Engineer: The site on this Fic/DOC family protein from the Terrabacteria group is a helical surface where charged side chains lie among leucines and phenylalanines. A nanobody has to cover the greasy parts without stripping water from charges it cannot pair.

The target sequence is: MPENVTTDMARLIKKYHSLPLISFEDILDFHVQFERIHPFQDGNGRVGRLIMFKECLKHNHVPFIISDDMKYFYYRGLSKWGDQNDFLLDTCLSAQDRFKNYLEYFRIEY

The starting nanobody is: QVKLEESGGGSVQTGGSLRLTCAASGRTSSLITMGWFRQAPGKEREFVSGIGIYTGRTGYADSVKGRFTISRDNAKNTVDLQMNSLKPEDTAIYYCAAADYAAYLDDEDEYAYWGQGTQVTVSS

Here is the predicted structure of the unmutated complex.
């Protein structure tokens, strides 16, 4: 467990809010750091993914859901972030495409 | 469920160029990683190049870096391998491979779908 969770979270939030424009990759980086700091004892993954979904909406990115069939590769992507970012990026971009298909099926403009 | 078909193989002289194309058909919307492997006679199959379909991030075996270029055309569901400055040691059967997830590009065990292969022969 991180010994300085409150300090680490404050630093993360300050860095994120200092960015002039929030890219898809910036949202993923925040998400990974949130999961690594692990501020919630229970449900950290679910809270983190909910925040990520909301941050996508806030910053004009189509959101996405990590379904059960993607979970193993999503967790691998989390673990490789910083060293090889393409694992998480390809996983999340493909999940975003799946969500775009749902929006098109229900005729929701984005 | 996914079918991969390679094309563009053939014979060329040392220093020549070839362009291989891998066309994916079937349930292609789930493909996230594609790559090329090759097997020379009497040798184990080895990684050549790979690409992430969404990021476009590429990987190359050291033996082909600077000579080969992998590219994708998502509209056509194809991945191409441009092979320049070909050498006799590039002679092999080249296989296209694909995965439904973000695979380790150079790990053949990560790829679920494989083509039949196309022969590339580089003569002195």
């Amino acid at each position: 467990m991180p010994e300085n969770v409150t300090t680490d979270m404050a630093r993360l939030i300050k860095k994120y809010h200092s960015l002039p424009l929030i890219s898809f990759e910036d949202i993923l980086d925040f998400h990974v750091q949130f999961e690594r700091i692990h501020p919630f004892q229970d449900g950290n993954g679910r809270v983190g993914r909910l925040i990520m979904f909301k941050e996508c909406l806030k910053h004009n990115h189509v959101p996405f859901i990590i379904s059960d069939d993607m979970k193993y590769f999503y967790y691998r992507g989390l673990s490789k972030w910083g060293d090889q970012n393409d694992f998480l990026l390809d996983t999340c971009l493909s999940a975003q495409d799946r969500f775009k298909n749902y929006l098109e099926y229900f005729r929701i403009e984005y | 469920q996914v079918k991969l078909e390679e094309s563009g193989g053939g014979s060329v002289q040392t220093g020549g160029s070839l362009r291989l194309t891998c066309a994916a058909s079937g349930r292609t919307s789930s493909l996230i990683t594609m790559g090329w492997f090759r097997q020379a006679p009497g040798k184990e199959r080895e990684f050549v190049s790979g690409i992430g379909i969404y990021t476009g991030r590429t990987g190359y075996a050291d033996s082909v870096k600077g000579r080969f270029t992998i590219s994708r055309d998502n509209a056509k569901n194809t991945v191409d391998l441009q092979m320049n400055s070909l050498k006799p040691e590039d002679t092999a059967i080249y296989y296209c491979a694909a995965a439904d997830y973000a695979a380790y590009l150079d790990d053949e065990d990560e790829y679920a779908y494989w083509g039949q292969g196309t022969q590339v022969t580089v003569s002195s």

Analyst: Every structure and effect on binding here is computed, not measured. At the start, the binder's I32 in CDR1 and Y54, T55 and R57 in CDR2 meet the target between D86 and D97. In CDR3, Y101, A102, Y104 and E110 together reach the target's F73, R76, K80 and F87.

Engineer: Comment on whether I32T+R57G favours or disfavours binding to the target.

Analyst: It is predicted to disfavour binding strongly. The binder's I32 rests against target D90 and S94, and its R57 forms a salt bridge with target D86. With both replaced, the nanobody has no reliable placement, and the loss cannot be assigned to either edit alone.

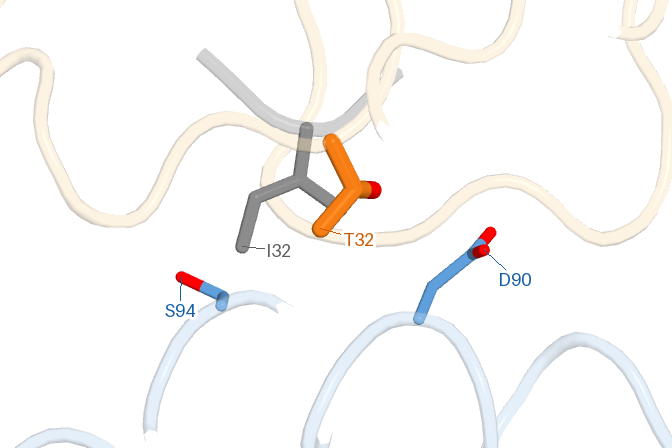
I32T is shown near target D90 and S94, with the old side chain gray, the new one orange and target residues blue. Each close-up shows one of several predicted models, with close polar atoms joined by dashes; the text goes by what most predictions agree on, which may be fewer bonds.

Engineer: How does T55M look for binding?

Analyst: Promising: predicted binding improves, making this the best design so far. Methionine keeps threonine's contacts with target D86, L89 and D90 and the backbone hydrogen bond to D90, and it also reaches L93. Hydrogen bonds to D90 from the threonine hydroxyl and the binder's Y54 backbone disappear, while binder R57 gains one to target Q84. Covering more leucine surface plausibly outweighs the losses.

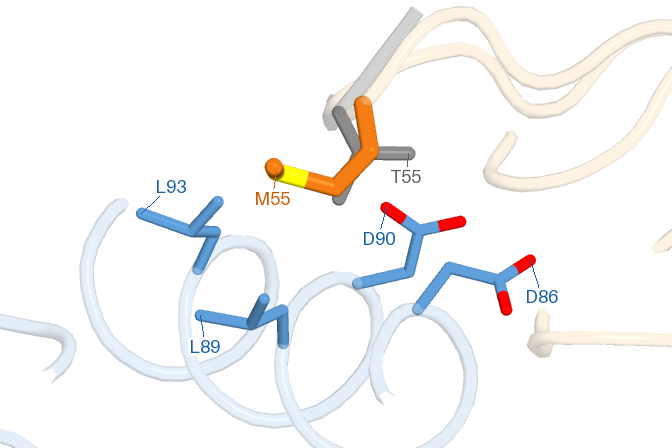
T55M is shown with target D86, L89, D90 and L93.

Engineer: With M55 carried forward, can Y54L be regarded as beneficial for engaging the target?

Analyst: No, it is predicted to be highly detrimental. The binder's Y54 lies along target D90, L93, S94 and D97 and hydrogen-bonds to D97. Leucine has neither the flat ring nor the hydroxyl, which may be why no dependable complex emerges.

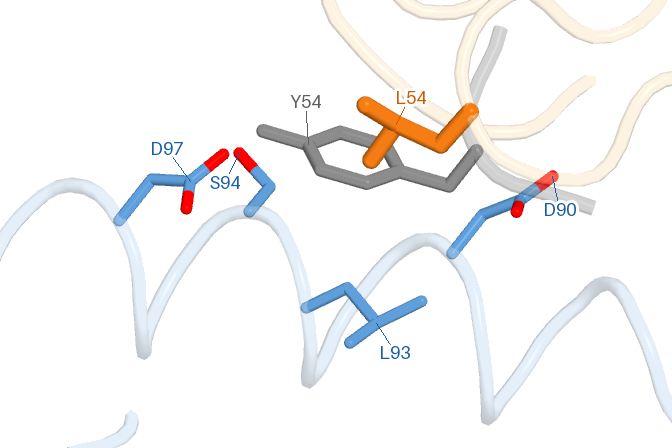
Y54L is shown with target D90, L93, S94 and D97.

Engineer: What's the binding verdict on Y54W?

Analyst: Unfavourable: much weaker predicted binding, with the nanobody's position uncertain. Tryptophan is aromatic and can donate a hydrogen bond, but it is bulkier and its donor points elsewhere. That suggests aromatic character alone is not enough for this stretch of helix.

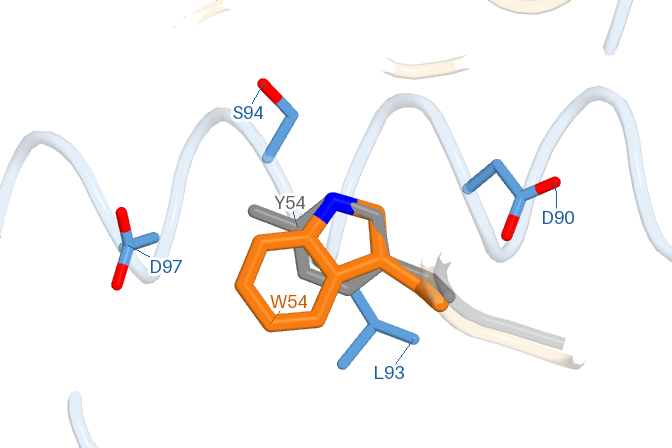
Y54W appears beside target D90, L93, S94 and D97.

Engineer: Tell me whether Y54R affects how the binder binds the target.

Analyst: It seems to: modelled binding weakens sharply. Arginine could in principle pair with target D97, but this design yields no trustworthy arrangement in which to check that. A flexible, charged chain is probably a poor replacement for a ring lying against target L93.

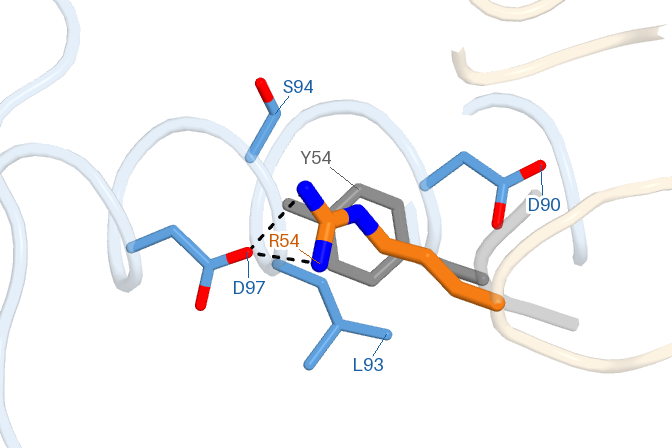
Y54R is drawn with target D90, L93, S94 and D97.

Engineer: Is complex formation favoured or disfavoured by A102V?

Analyst: Heavily disfavoured in the prediction. The binder's A102 sits against target F87 while its backbone hydrogen-bonds to target R76. Valine's branched side chain may crowd that close approach, though the altered complex is too uncertain to confirm a clash.

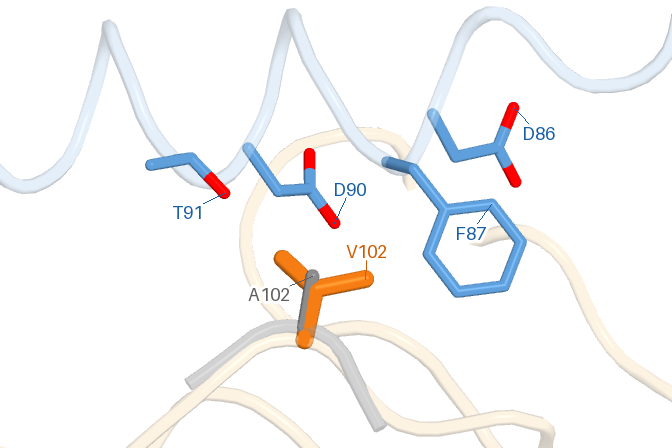
A102V is shown with target D86, F87, D90 and T91.

Engineer: Comment on whether G52P favours or disfavours binding.

Analyst: It disfavours predicted binding by a wide margin, leaving no convincing fit. The binder's G52 in CDR2 only grazes target D90, so lost contacts hardly explain this. Proline restricts the backbone and removes its amide hydrogen, which could distort the loop carrying Y54 and M55.

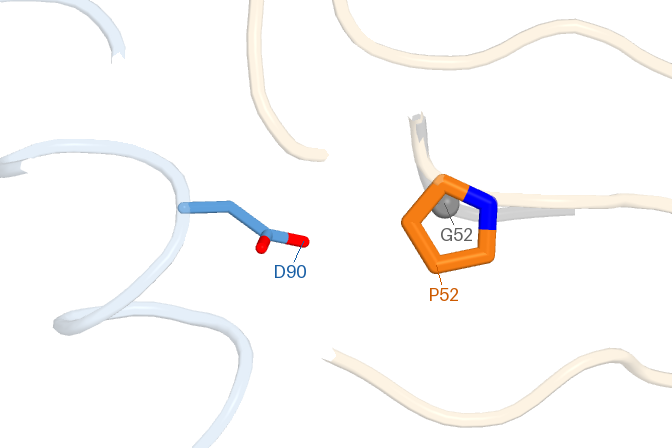
G52P appears beside target D90.

Engineer: How does M55N look for binding?

Analyst: Poor; computed binding deteriorates greatly, and the nanobody cannot be placed with assurance. Asparagine is shorter and more polar than methionine, so it probably covers target L89 and L93 badly. Even the original threonine offers a methyl group to this patch.

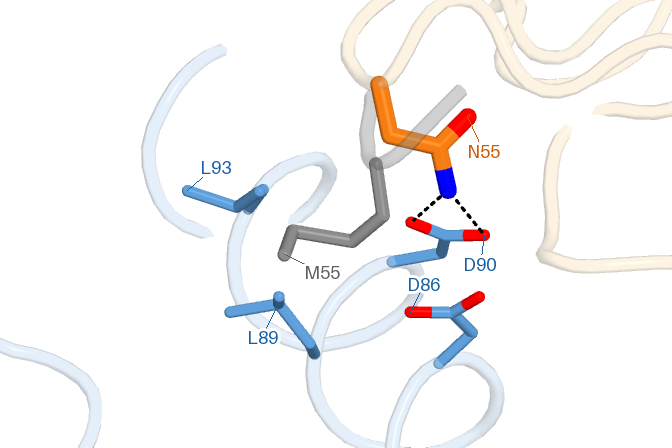
M55N is shown with target D86, L89, D90 and L93.

Engineer: Can Y101H+Y104M be regarded as beneficial for engaging the target?

Analyst: Yes, the pair is predicted to be beneficial, and it joins T55M in the best design so far. Histidine preserves the contact with target F73. Methionine stays against target R76 and F87 but gives up tyrosine's contact and hydrogen bond with K80, and binder R57 loses its bond to target Q84. These contacts do not explain the gain, and neither edit can be credited separately.

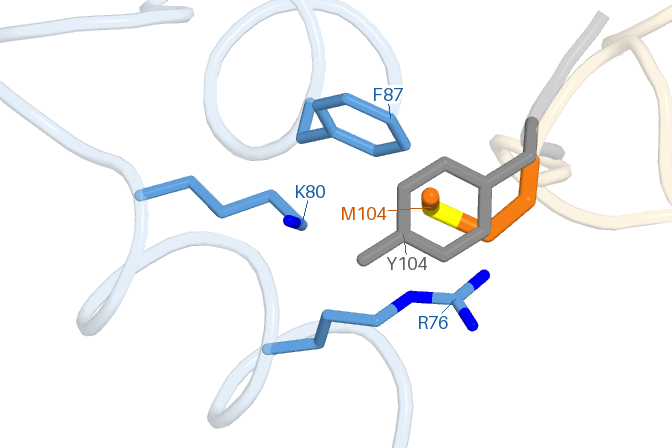
Y104M is shown with target R76, K80 and F87.

Engineer: What's the binding verdict on G52I+Y54R?

Analyst: Unfavourable: far weaker binding is expected, with no credible bound arrangement. Isoleucine adds bulk near target D90, while arginine replaces the tyrosine that bonds to target D97. Y54R already does badly alone in an earlier design, so this says little about G52I itself.

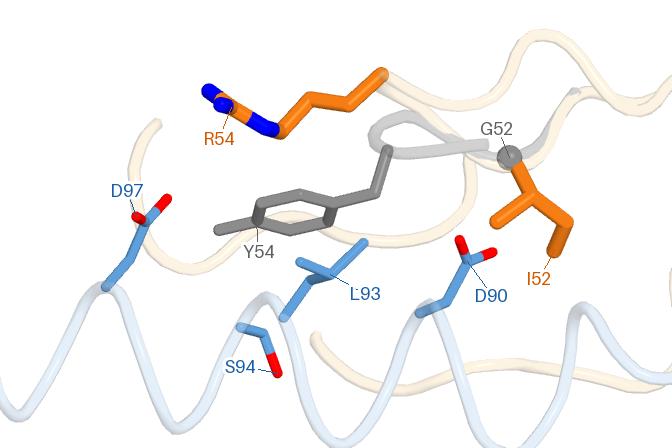
G52I+Y54R is laid onto the earlier design's pose beside target D90, L93, S94 and D97.

Engineer: Tell me whether I32V affects binding.

Analyst: It seems to: predicted binding improves, and V32 enters the best design so far. Valine is one carbon smaller, keeping the contact with target D90 and dropping the one with S94. It may let the neighbouring loops settle more comfortably, but no new contact accounts for the improvement.

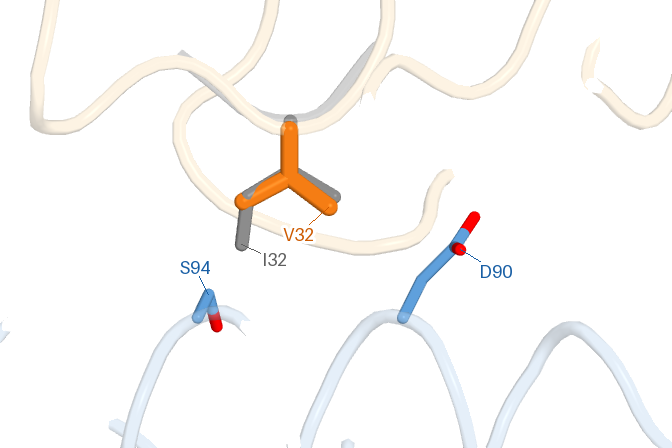
I32V appears beside target D90 and S94.

Engineer: Is complex formation favoured or disfavoured by M55D?

Analyst: Strongly disfavoured, according to the prediction, and no well-defined complex results. Aspartate would put a negative charge near target D86 and D90 while withdrawing nonpolar cover from L89 and L93. Neutral asparagine also fares badly here, so repulsion is probably only part of the cause.

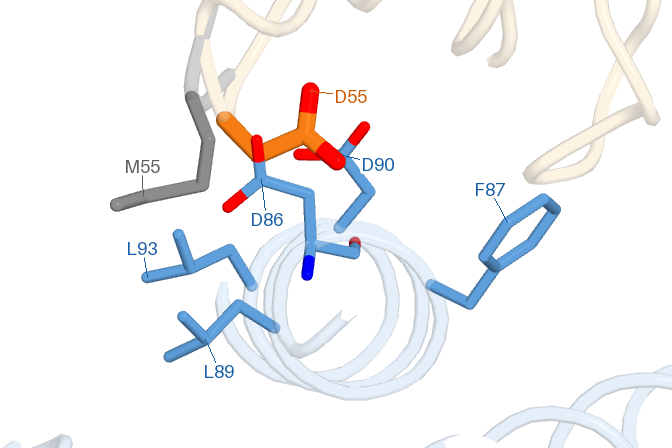
M55D is laid onto the earlier design's pose beside target D86, F87, L89, D90 and L93.

Engineer: Comment on whether A103V favours or disfavours binding.

Analyst: It does neither: predicted binding is about the same, so A103 stays. This CDR3 alanine only brushes target R76 and F87, and valine adds a faint touch on F73. Binder H101 gains contact with target D69, while binder A102 loses its backbone hydrogen bond to R76. Those changes may offset each other.

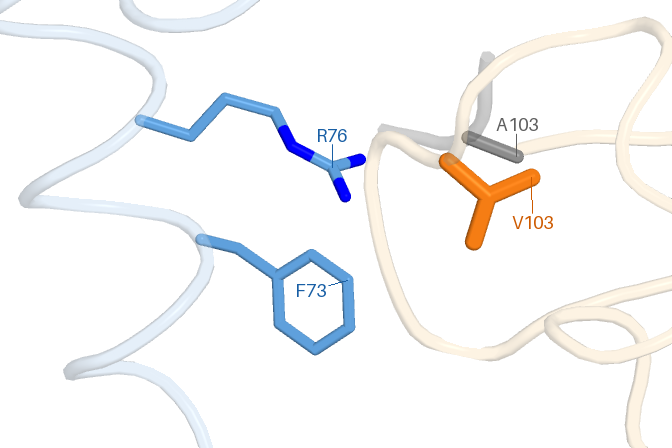
A103V is shown with target F73 and R76.

Engineer: How does Y54F look for binding?

Analyst: Poor; modelled binding deteriorates, though less drastically than with the earlier replacements there. Phenylalanine keeps the ring contacts with target D90, L93, S94 and D97 but cannot hydrogen-bond to D97. Since only the hydroxyl is removed, that bond appears to contribute something beyond the ring's fit.

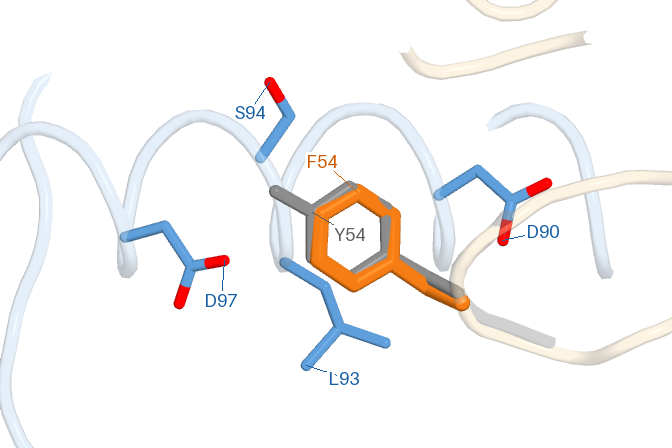
Y54F is shown with target D90, L93, S94 and D97.

Engineer: Can Y54L+E110L be regarded as beneficial for engaging the target?

Analyst: No, it is computed to be very detrimental, and the binding geometry becomes unreliable. The binder loses both its Y54 ring and the E110 carboxylate that pairs with target R76. Y54L is damaging alone in an earlier design, so the value of that salt bridge remains unresolved.

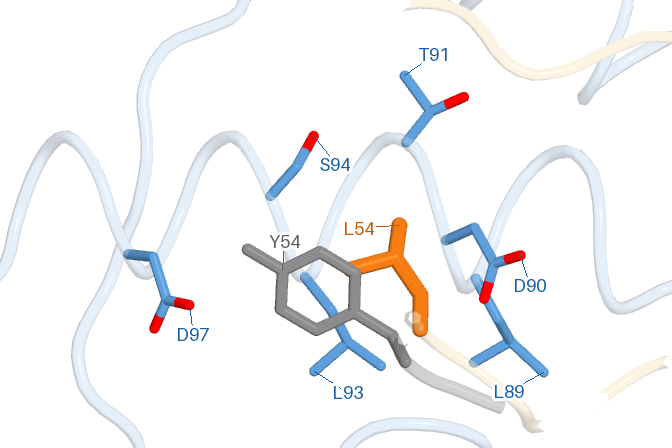
Y54L is laid onto the earlier design's pose beside target L89, D90, T91, L93, S94 and D97.

Engineer: What's the binding verdict on Y54R, now that V32, H101 and M104 are present?

Analyst: Unfavourable: predicted binding is again much weaker. This time the contacts can be read, and arginine forms a salt bridge with target D97 while touching L93 and S94. However, it no longer rests on D90, and binder M55 loses both its contact and its backbone hydrogen bond there. The new charge pair apparently cannot make up for the lost ring and the poorer fit around D90.

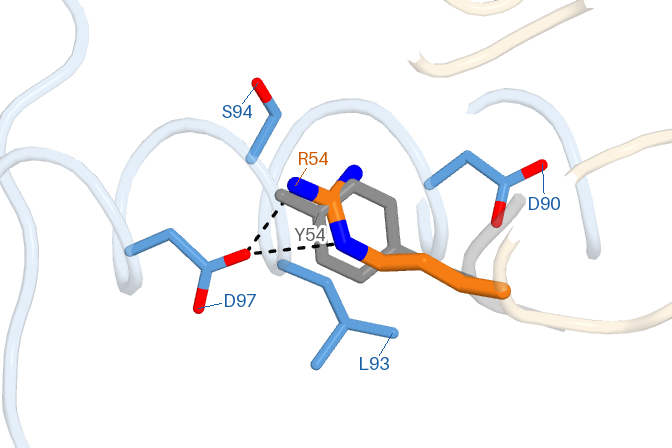
Y54R appears beside target D90, L93, S94 and D97.

Engineer: Which design comes out best overall?

Analyst: The one carrying I32V+T55M+Y101H+Y104M. It is predicted to bind far better than the start, and its interface is modelled with confidence.

Its sequence is: QVKLEESGGGSVQTGGSLRLTCAASGRTSSLVTMGWFRQAPGKEREFVSGIGIYMGRTGYADSVKGRFTISRDNAKNTVDLQMNSLKPEDTAIYYCAAADHAAMLDDEDEYAYWGQGTQVTVSS

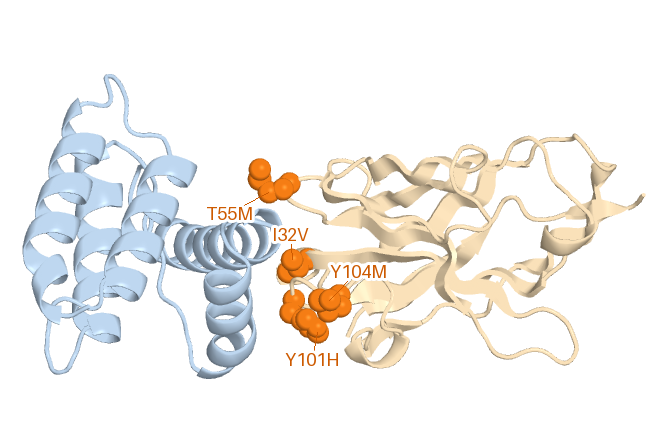
The whole final complex shows the target in pale blue and the binder in pale orange, with side chains that differ from the start as orange spheres.

Engineer: So what does this target want from a binder?

Analyst: The predictions favour a close fit of CDR2 along the helix around target D90. That means tyrosine at binder position 54, with its ring against the helix and its hydroxyl reaching D97. It also means methionine at 55, long and nonpolar enough to cover target L89 and L93 while its backbone bonds to D90. Nearby, binder position 32 does better with valine than with isoleucine.

In CDR3, they favour a small alanine at 102, close to target F87 and backbone-bonded to R76. Histidine at 101 and methionine at 104, which meet target F73, R76 and F87, are supported only as a pair, while position 103 accepts alanine or valine. The binder also keeps E110 paired with target R76, and R57 against target D86, though without its initial salt bridge. Neither is edited alone, so their individual importance is uncertain.

The predictions argue against replacing the binder's Y54, even with another aromatic or a complementary charge. They also disfavour asparagine or aspartate at 55, proline at 52 and the extra bulk of valine at 102.